Side-chain swaps in an antibody Fv against a bacterial antitoxin domain

A tryptophan, set in a helix among acidic side chains, is the most distinctive residue of the site examined here. It belongs to the target, a bacterial antitoxin Xre/MbcA/ParS-like toxin-binding domain-containing protein, and the binder is an antibody Fv. All structures and effects described here are predictions from a structural model, plausible but not experimentally verified.

Target sequence: MPGAVADRLDSIKQHAGIRGREIAQLLDTTPQTVSRWQQGHVDPQPSKLQNLLTLEWLTDQLAEFFPPDQARLWLFAPHRLLGGDTPAARIQQGKHQDVLALIDQLRDGAFV

Starting design: VH: EVQLVESGAEVKKPGSSVKVSCKASGGNFSKAVISWVRQAPGQGLEWMGRIYAGDGTTRYAQKFQGRVTITADESTSTAYMELSSLRSEDTAVYYCARSISSYKPGTLAYWGQGTTVTVSS VL: QSALTQPASVSGSLGQSVTISCTGTSSDIGAYSPVSWYQQHPGKAPNLMIYDSIRQPGVSNRFSGSKSGNTASLTISGLQAEDEADYYCSSSDSSGNPVFGGGTKLTVL

Co-folded model of the target and the binder:
């Protein structure tokens, strides 16, 4: 459905305060490709769609704890529990489980 | 960690009402979305409705509209589900469950232990 | 209220793999309609295991979710005795309300 991808991209942008170029970075694609998805000109390939849905899943949860500008900072800041990697770097590497574990710790109130 | 603890088992007569409580701990209750899901003996899961605890907005499954009332009390971090005009087919385990996020209200990540309600004459 | 079809039961031997299917309409299950999987042991509450293809924290990588057409699949590899449980698929309708499959009893032989 053409509008479904656009809705998910809009949700990600609003909840994590990121733009199409940052989404492109996180999904290992180009800003032009993300723009074409947004406009409904082309559908994402299955693996990219899976990553897009995963990114939405992460940002929806992150929005529980941070307003958009702080969610963006969280995504792109080094974290001790990631050995100094950023959550964004782990997402780009396909290591979404590491980021979900960090979000789960935010729910426990254990640290940032 | 988010934890949900429900009130104890109930035995009710047909035509009466039952009110089950669900006390939440962990997380921010004002951002919680709490659903009620029931499961009759040997049967599957049936969503009844939900409440957005922060503003009291509710949504009910059509089957239960008019018989179910879901409320929340932020001061005690407790949600309630009241089902009226009970019938024998309302015999079930009633679960409360918290959504993973307010943006995915249908994805239920944290569950209470369940409350058995038996309706018998 | 159940629009999702699951087999009533499946079985498999220790160490083997099983797949549990969940079929709906294109609006229930499709490329843009994520499917969740819940595990329920007897006498216990359901436990969210998987959102589409993403495991919840702490869930073994022996569990995987996938979709093809209007069918979602939960695959459990390296079956262990504790995997014996009921498994429910779920999707959300256009209002965000959960729709559950009828459940599948997994027996480990």
């Amino acid at each position: 459905m053409p509008g479904a991808v656009a809705d998910r991209l809009d949700s990600i942008k609003q909840h994590a305060g990121i733009r199409g170029r940052e989404i492109a970075q996180l999904l290992d694609t180009t800003p032009q490709t993300v723009s074409r998805w947004q406009q409904g000109h082309v559908d994402p390939q299955p693996s990219k769609l899976q990553n897009l849905l995963t990114l939405e899943w992460l940002t929806d949860q992150l929005a529980e704890f941070f307003p958009p500008d702080q969610a963006r900072l969280w995504l792109f800041a080094p974290h001790r529990l990631l050995g100094g990697d950023t959550p964004a770097a782990r997402i780009q590497q396909g290591k979404h489980q590491d980021v979900l574990a960090l979000i789960d710790q935010l729910r426990d109130g254990a640290f940032v | 960690e988010v934890q949900l603890v429900e009130s104890g088992a109930e035995v009710k007569k047909p035509g009466s009402s039952v009110k089950v409580s669900c006390k939440a701990s962990g997380g921010n209750f004002s951002k919680a979305v709490i659903s009620w899901v029931r499961q009759a003996p040997g049967q599957g899961l049936e969503w009844m409705g939900r409440i957005y605890a922060g503003d009291g907005t509710t949504r009910y499954a059509q089957k239960f509209q008019g018989r179910v009332t879901i409320t929340a009390d932020e001061s005690t971090s407790t949600a309630y589900m009241e089902l009226s005009s009970l019938r024998s087919e309302d015999t079930a385990v009633y679960y409360c469950a918290r959504s993973i996020s307010s943006y995915k209200p249908g994805t239920l990540a944290y569950w209470g232990q369940g409350t058995t309600v038996t309706v018998s004459s | 209220q159940s629009a999702l079809t699951q087999p009533a039961s499946v079985s498999g031997s220790l160490g083997q793999s099983v797949t549990i299917s969940c079929t709906g309409t294109s609006s229930d299950i499709g490329a843009y309609s994520p499917v969740s999987w819940y595990q329920q042991h007897p006498g216990k509450a359901p436990n969210l295991m998987i959102y589409d293809s993403i495991r919840q924290p702490g869930v073994s990588n022996r569990f995987s979710g996938s979709k093809s057409g209007n069918t979602a699949s939960l695959t459990i590899s390296g079956l262990q005795a504790e995997d014996e449980a009921d498994y429910y698929c779920s999707s959300s309708d256009s209002s965000g309300n959960p729709v559950f499959g009828g459940g599948t009893k997994l027996t480990v032989l």

Binder residues are labelled heavy or light, and residues with neither label, such as the tryptophan W57, belong to the target. Numbering is sequential along each chain and follows no antibody scheme. Each mutant is built from and compared with the incumbent, the best design so far.

The first mutant combines heavy G106A, light Y32L and light G96N, and the predicted effect is positive. In CDR-L1, the leucine gives up the tyrosine's hydrogen bond to D43 but keeps the backbone hydrogen bond to R8 and the packing against A4, V5 and L49. It also reaches M1, R8 and L53, suggesting a better fit to this largely nonpolar patch. The other two positions, in CDR-H3 and CDR-L3, have no persistent target contact before or after. Elsewhere, heavy S101 gains a hydrogen bond to the D60 backbone. This mutant alone cannot apportion the credit, and all three swaps are carried forward.

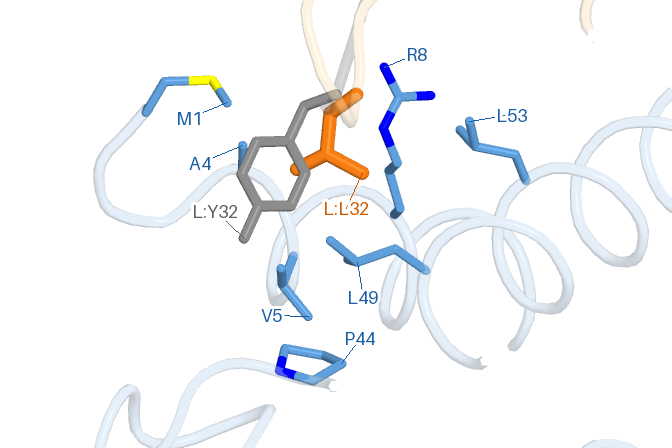
Light Y32L among target M1, A4, V5, R8, L49 and L53, with the old side chain gray, the new one orange and target residues blue. Each close-up shows one of several predicted models, with close polar atoms joined by dashes; the description keeps to bonds found in a majority of the models.

For heavy S101H, heavy Y110E and light P57Y together, the predicted effect is strongly negative. In the incumbent, heavy S101 of CDR-H3 lies against D60 and E64, heavy Y110 rests on R107 and hydrogen-bonds to it, and light P57 of CDR-L2 meets L100 and D104. The mutant cannot be placed reliably on the target. Crowding at two small positions or loss of the ring beside R107 could be responsible.

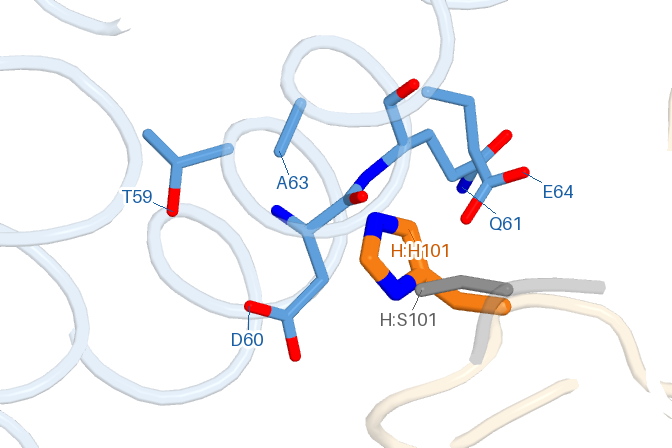
Heavy S101H laid onto the incumbent's pose, near target D60, Q61, A63 and E64.

Pairing heavy I100N with light P34M has a strongly negative predicted effect. The asparagine in CDR-H3 retains contact with Q61 and the backbone hydrogen bond to R107, but loses the isoleucine's packing against W57. Neighbouring heavy S101, S102 and Y103 lose contacts with E64 or A63. The methionine in CDR-L1 touches L53, as the proline does. A polar amide is probably a poor partner for the tryptophan ring, although the light-chain swap may contribute.

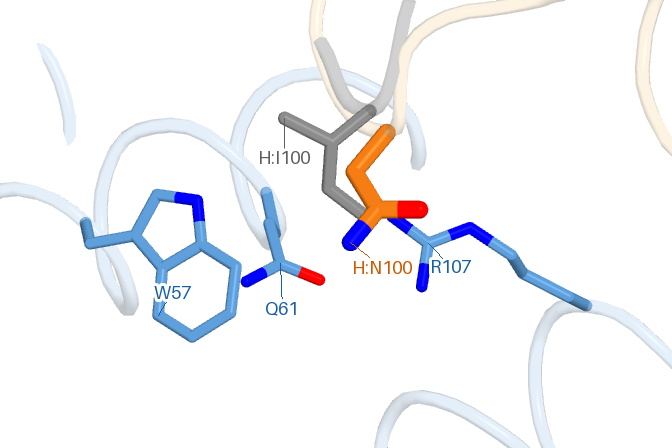
Heavy I100N with target W57, Q61 and R107.

The predicted effect of heavy K104V alone is strongly negative. This CDR-H3 lysine forms salt bridges with E56 and D60 and lies against W57, although it is also close to the like charge of R8. Valine is short and uncharged, and no dependable pose emerges for the mutant. The salt bridges appear to be worth more than any relief from repulsion.

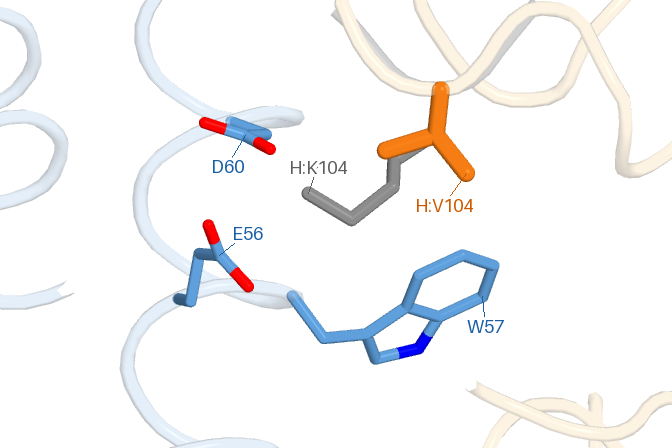
Heavy K104V laid onto the incumbent's pose, beside target E56, W57 and D60.

Light L32Y restores the starting tyrosine, with a negative predicted effect. Packing against M1, R8 and L53 disappears, as does the hydrogen bond from heavy S101 to D60. This isolated reversal indicates that leucine contributes to the first mutant's gain, plausibly by covering more of the patch in this background. The leucine stays.

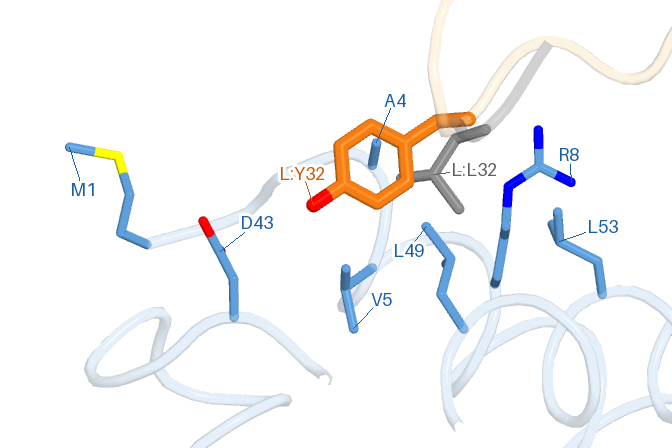
Light L32Y with target M1, A4, V5, R8, D43, L49 and L53.

With heavy N28I, in CDR-H1, the predicted effect is positive. Whereas the asparagine has no lasting contact, the isoleucine nestles against E64 and F65 and makes a backbone hydrogen bond to E64. Nearby, heavy V2 and heavy G27 engage R107, and heavy E1 is no longer close to the like charge of D108, though heavy S101 and S102 lose contacts with E64. A hydrophobic anchor on F65 seems to seat this edge of the heavy chain. The mutant becomes the incumbent.

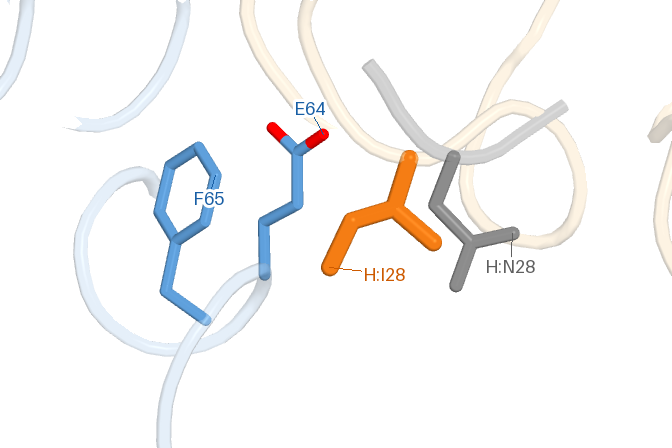
Heavy N28I with target E64 and F65.

One position earlier, heavy G27K gives a strongly negative predicted effect. The glycine makes a backbone-to-backbone hydrogen bond with R107. The lysine instead forms a salt bridge with E64 while bringing its positive charge near R107. Heavy E1 and heavy I28 lose their backbone hydrogen bonds, and heavy V2 leaves R107. Neither the new salt bridge nor added packing by heavy K104 appears to compensate.

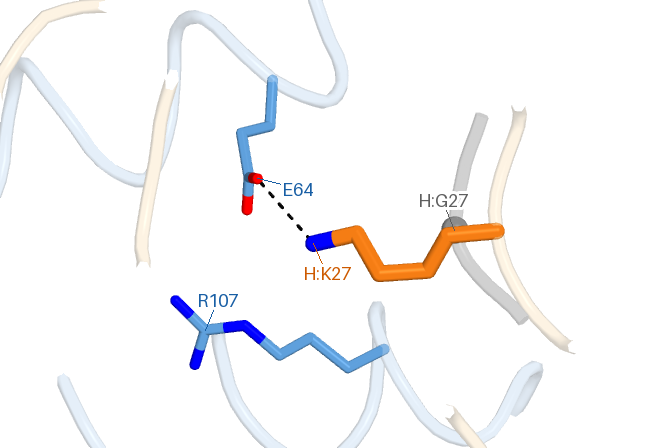
Heavy G27K near target E64 and R107, with the incumbent laid onto the new pose.

The predicted effect of heavy G26E is negative. This glycine only grazes R107, and the glutamate replacing it sits near the similarly charged D108. Heavy K104 gains contact with W57, but heavy V2 and G27 lose their hold on R107, and heavy I28 loses its hydrogen bond to E64. Repulsion, or the loss of glycine's backbone freedom, may displace the loop.

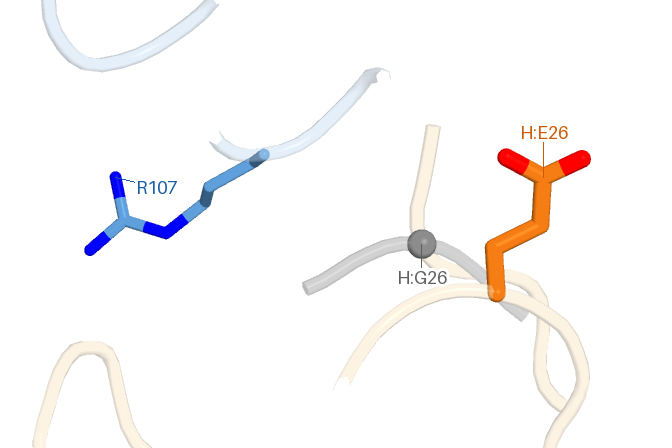
Heavy G26E beside target R107.

A mutant carrying heavy I28N, heavy K104R and light P34G has a strongly negative predicted effect. The arginine preserves the salt bridges to E56 and D60 and adds packing against W57 and D60. The asparagine, however, lets go of E64 and F65, while heavy V2, G27 and Y110 all lose contacts with R107. The light-chain glycine loses only a marginal contact with R8, though it may loosen CDR-L1. Removing the isoleucine probably explains part of the decline, and the arginine cannot be judged separately.

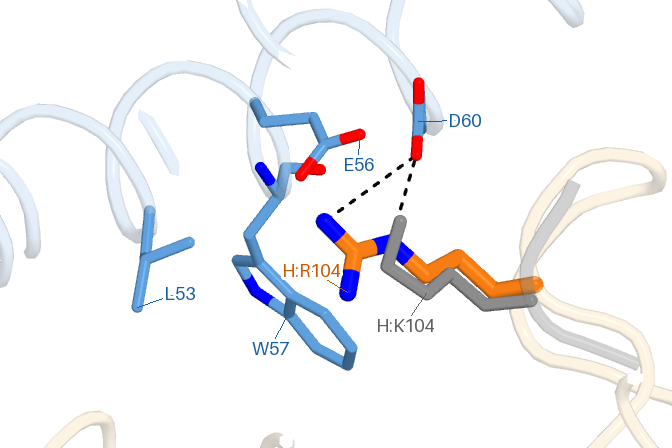
Heavy K104R with target L53, E56, W57 and D60.

When heavy Y110W is combined with light Y51T, the predicted effect is positive. The tryptophan still lies against R107 but lacks the tyrosine's hydrogen bond, and the framework threonine maintains contact with W57. Heavy K104 gains packing against W57, while heavy I100 loses its backbone hydrogen bond to R107 and light L32 its packing against R8. A broader ring may suit the arginine, or a smaller neighbour may give W57 room, but the contacts do not clearly explain the gain. Both swaps enter the incumbent.

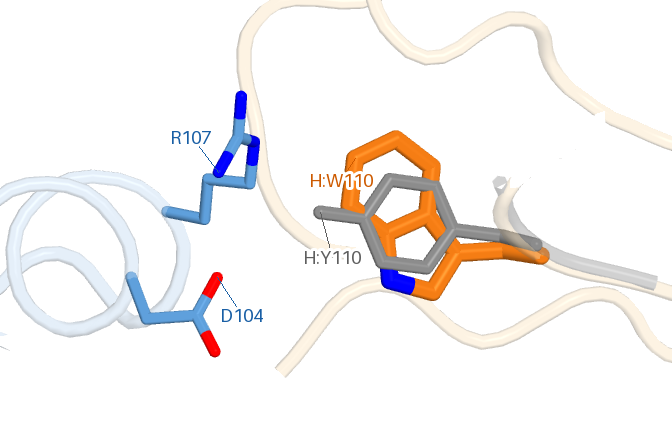
Heavy Y110W with target D104 and R107.

Heavy I100H has a strongly negative predicted effect. The isoleucine fits against W57 and Q61, whereas the histidine mutant has no trustworthy placement. Together with the earlier asparagine mutant, this suggests a preference for a nonpolar, aliphatic side chain here.

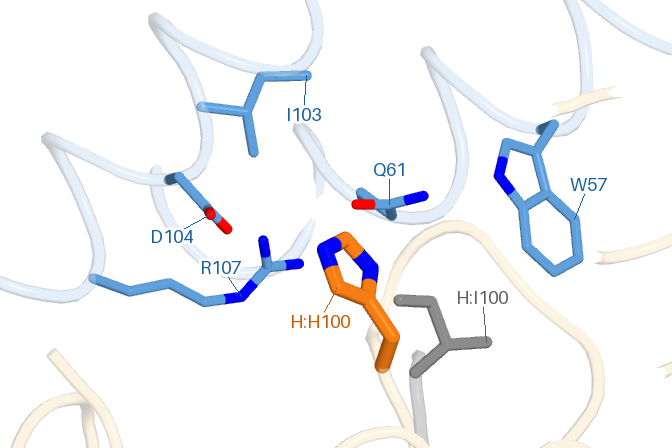
Heavy I100H laid onto the incumbent's pose, among target W57, Q61, I103, D104 and R107.

For light T51D, the predicted effect is strongly negative. The threonine's contact with W57 vanishes, the aspartate finds no stable partner, and the Fv adopts a different pose. Since both tyrosine and threonine can sit against W57, the likely difficulty is burying a negative charge beside the ring.

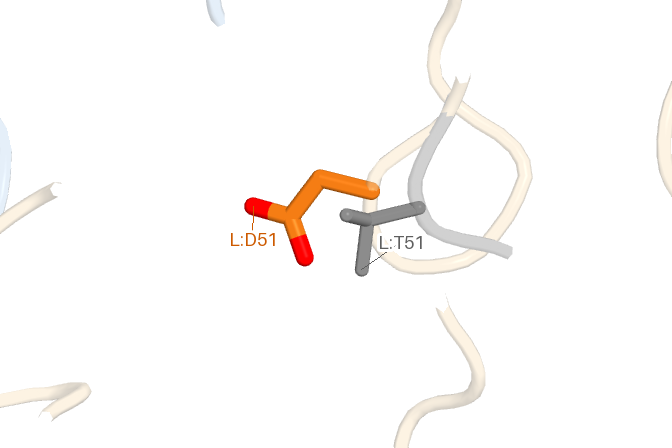
Light T51D, with the incumbent laid onto the new pose and no target residue near enough to draw.

Combining heavy Y52E with light L32Y yields an essentially neutral predicted effect. Heavy position 52, in CDR-H2, has no sustained target contact with either side chain. The light-chain tyrosine keeps A4 and L49, but trades L53 and the backbone hydrogen bond to R8 for packing against V5 and R8. Leucine's earlier advantage may depend on the background, or the heavy-chain swap may offset its loss. The incumbent is retained.

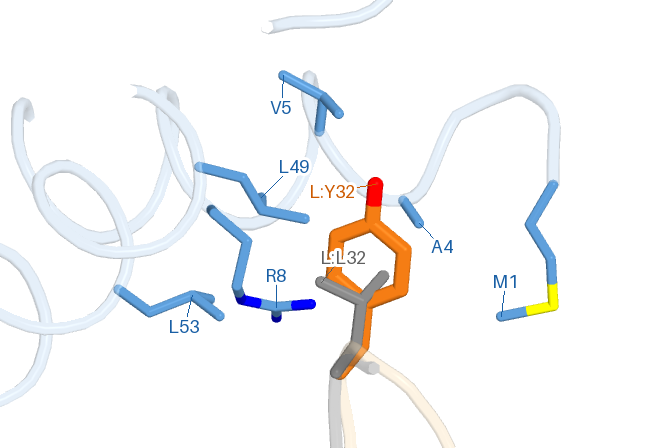
Light L32Y with target M1, A4, V5, R8, L49 and L53.

Light L32I together with light I54T produces a strongly negative predicted effect. In the incumbent, light L32 touches A4, L49 and L53, and light I54 of CDR-L2 covers T54 and W57. The mutant's pose is too uncertain to assign contacts. Altered branching at the first position or reduced nonpolar surface at the second could be the cause.

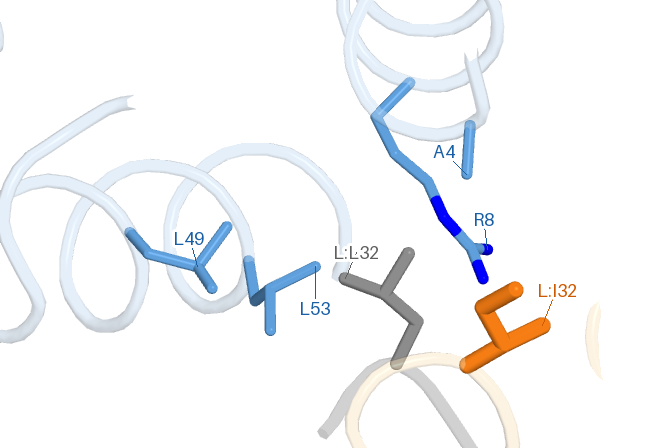
Light L32I laid onto the incumbent's pose, near target A4, R8, L49 and L53.

The best design overall is the incumbent established by heavy Y110W and light Y51T. It also carries heavy N28I, heavy G106A, light Y32L and light G96N. Relative to the start, the combined predicted effect is strongly positive, and the interface is modelled with confidence.

Final design: VH: EVQLVESGAEVKKPGSSVKVSCKASGGIFSKAVISWVRQAPGQGLEWMGRIYAGDGTTRYAQKFQGRVTITADESTSTAYMELSSLRSEDTAVYYCARSISSYKPATLAWWGQGTTVTVSS VL: QSALTQPASVSGSLGQSVTISCTGTSSDIGALSPVSWYQQHPGKAPNLMITDSIRQPGVSNRFSGSKSGNTASLTISGLQAEDEADYYCSSSDSSNNPVFGGGTKLTVL

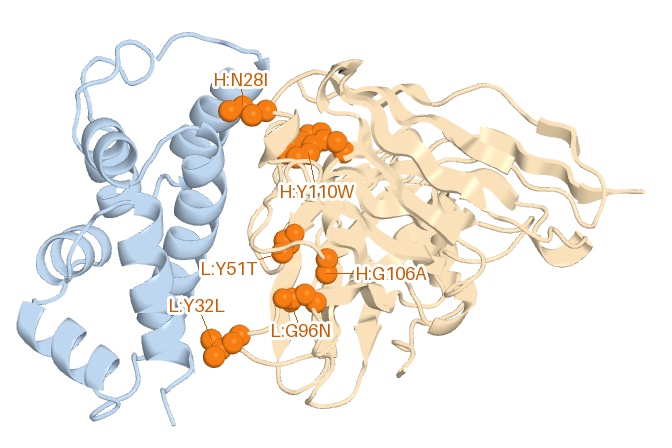
The whole final complex, with the target pale blue, the binder pale orange and side chains that differ from the start as orange spheres.

The predictions favor a binder that surrounds W57 with uncharged packing from heavy I100, heavy T107, light T51 and light I54. They pair the neighbouring acids with long, positive side chains: heavy K104 for E56 and D60, and heavy R98, which is never varied, for E64. They also favor a hydrophobic residue at heavy 28 against F65, and a large aromatic residue at heavy 110 against R107, although the latter is tested only alongside other swaps. At light 32, leucine suits the patch around A4, L49 and L53, with tyrosine tolerated in one combination.

The swaps to avoid, on these predictions, are polar residues at heavy 100, loss of the positive charge at heavy 104, an acid at light 51, and charged replacements for the glycines at heavy 26 and 27. At that edge of the site, preserving the backbone hydrogen bonds appears to matter more than adding a salt bridge.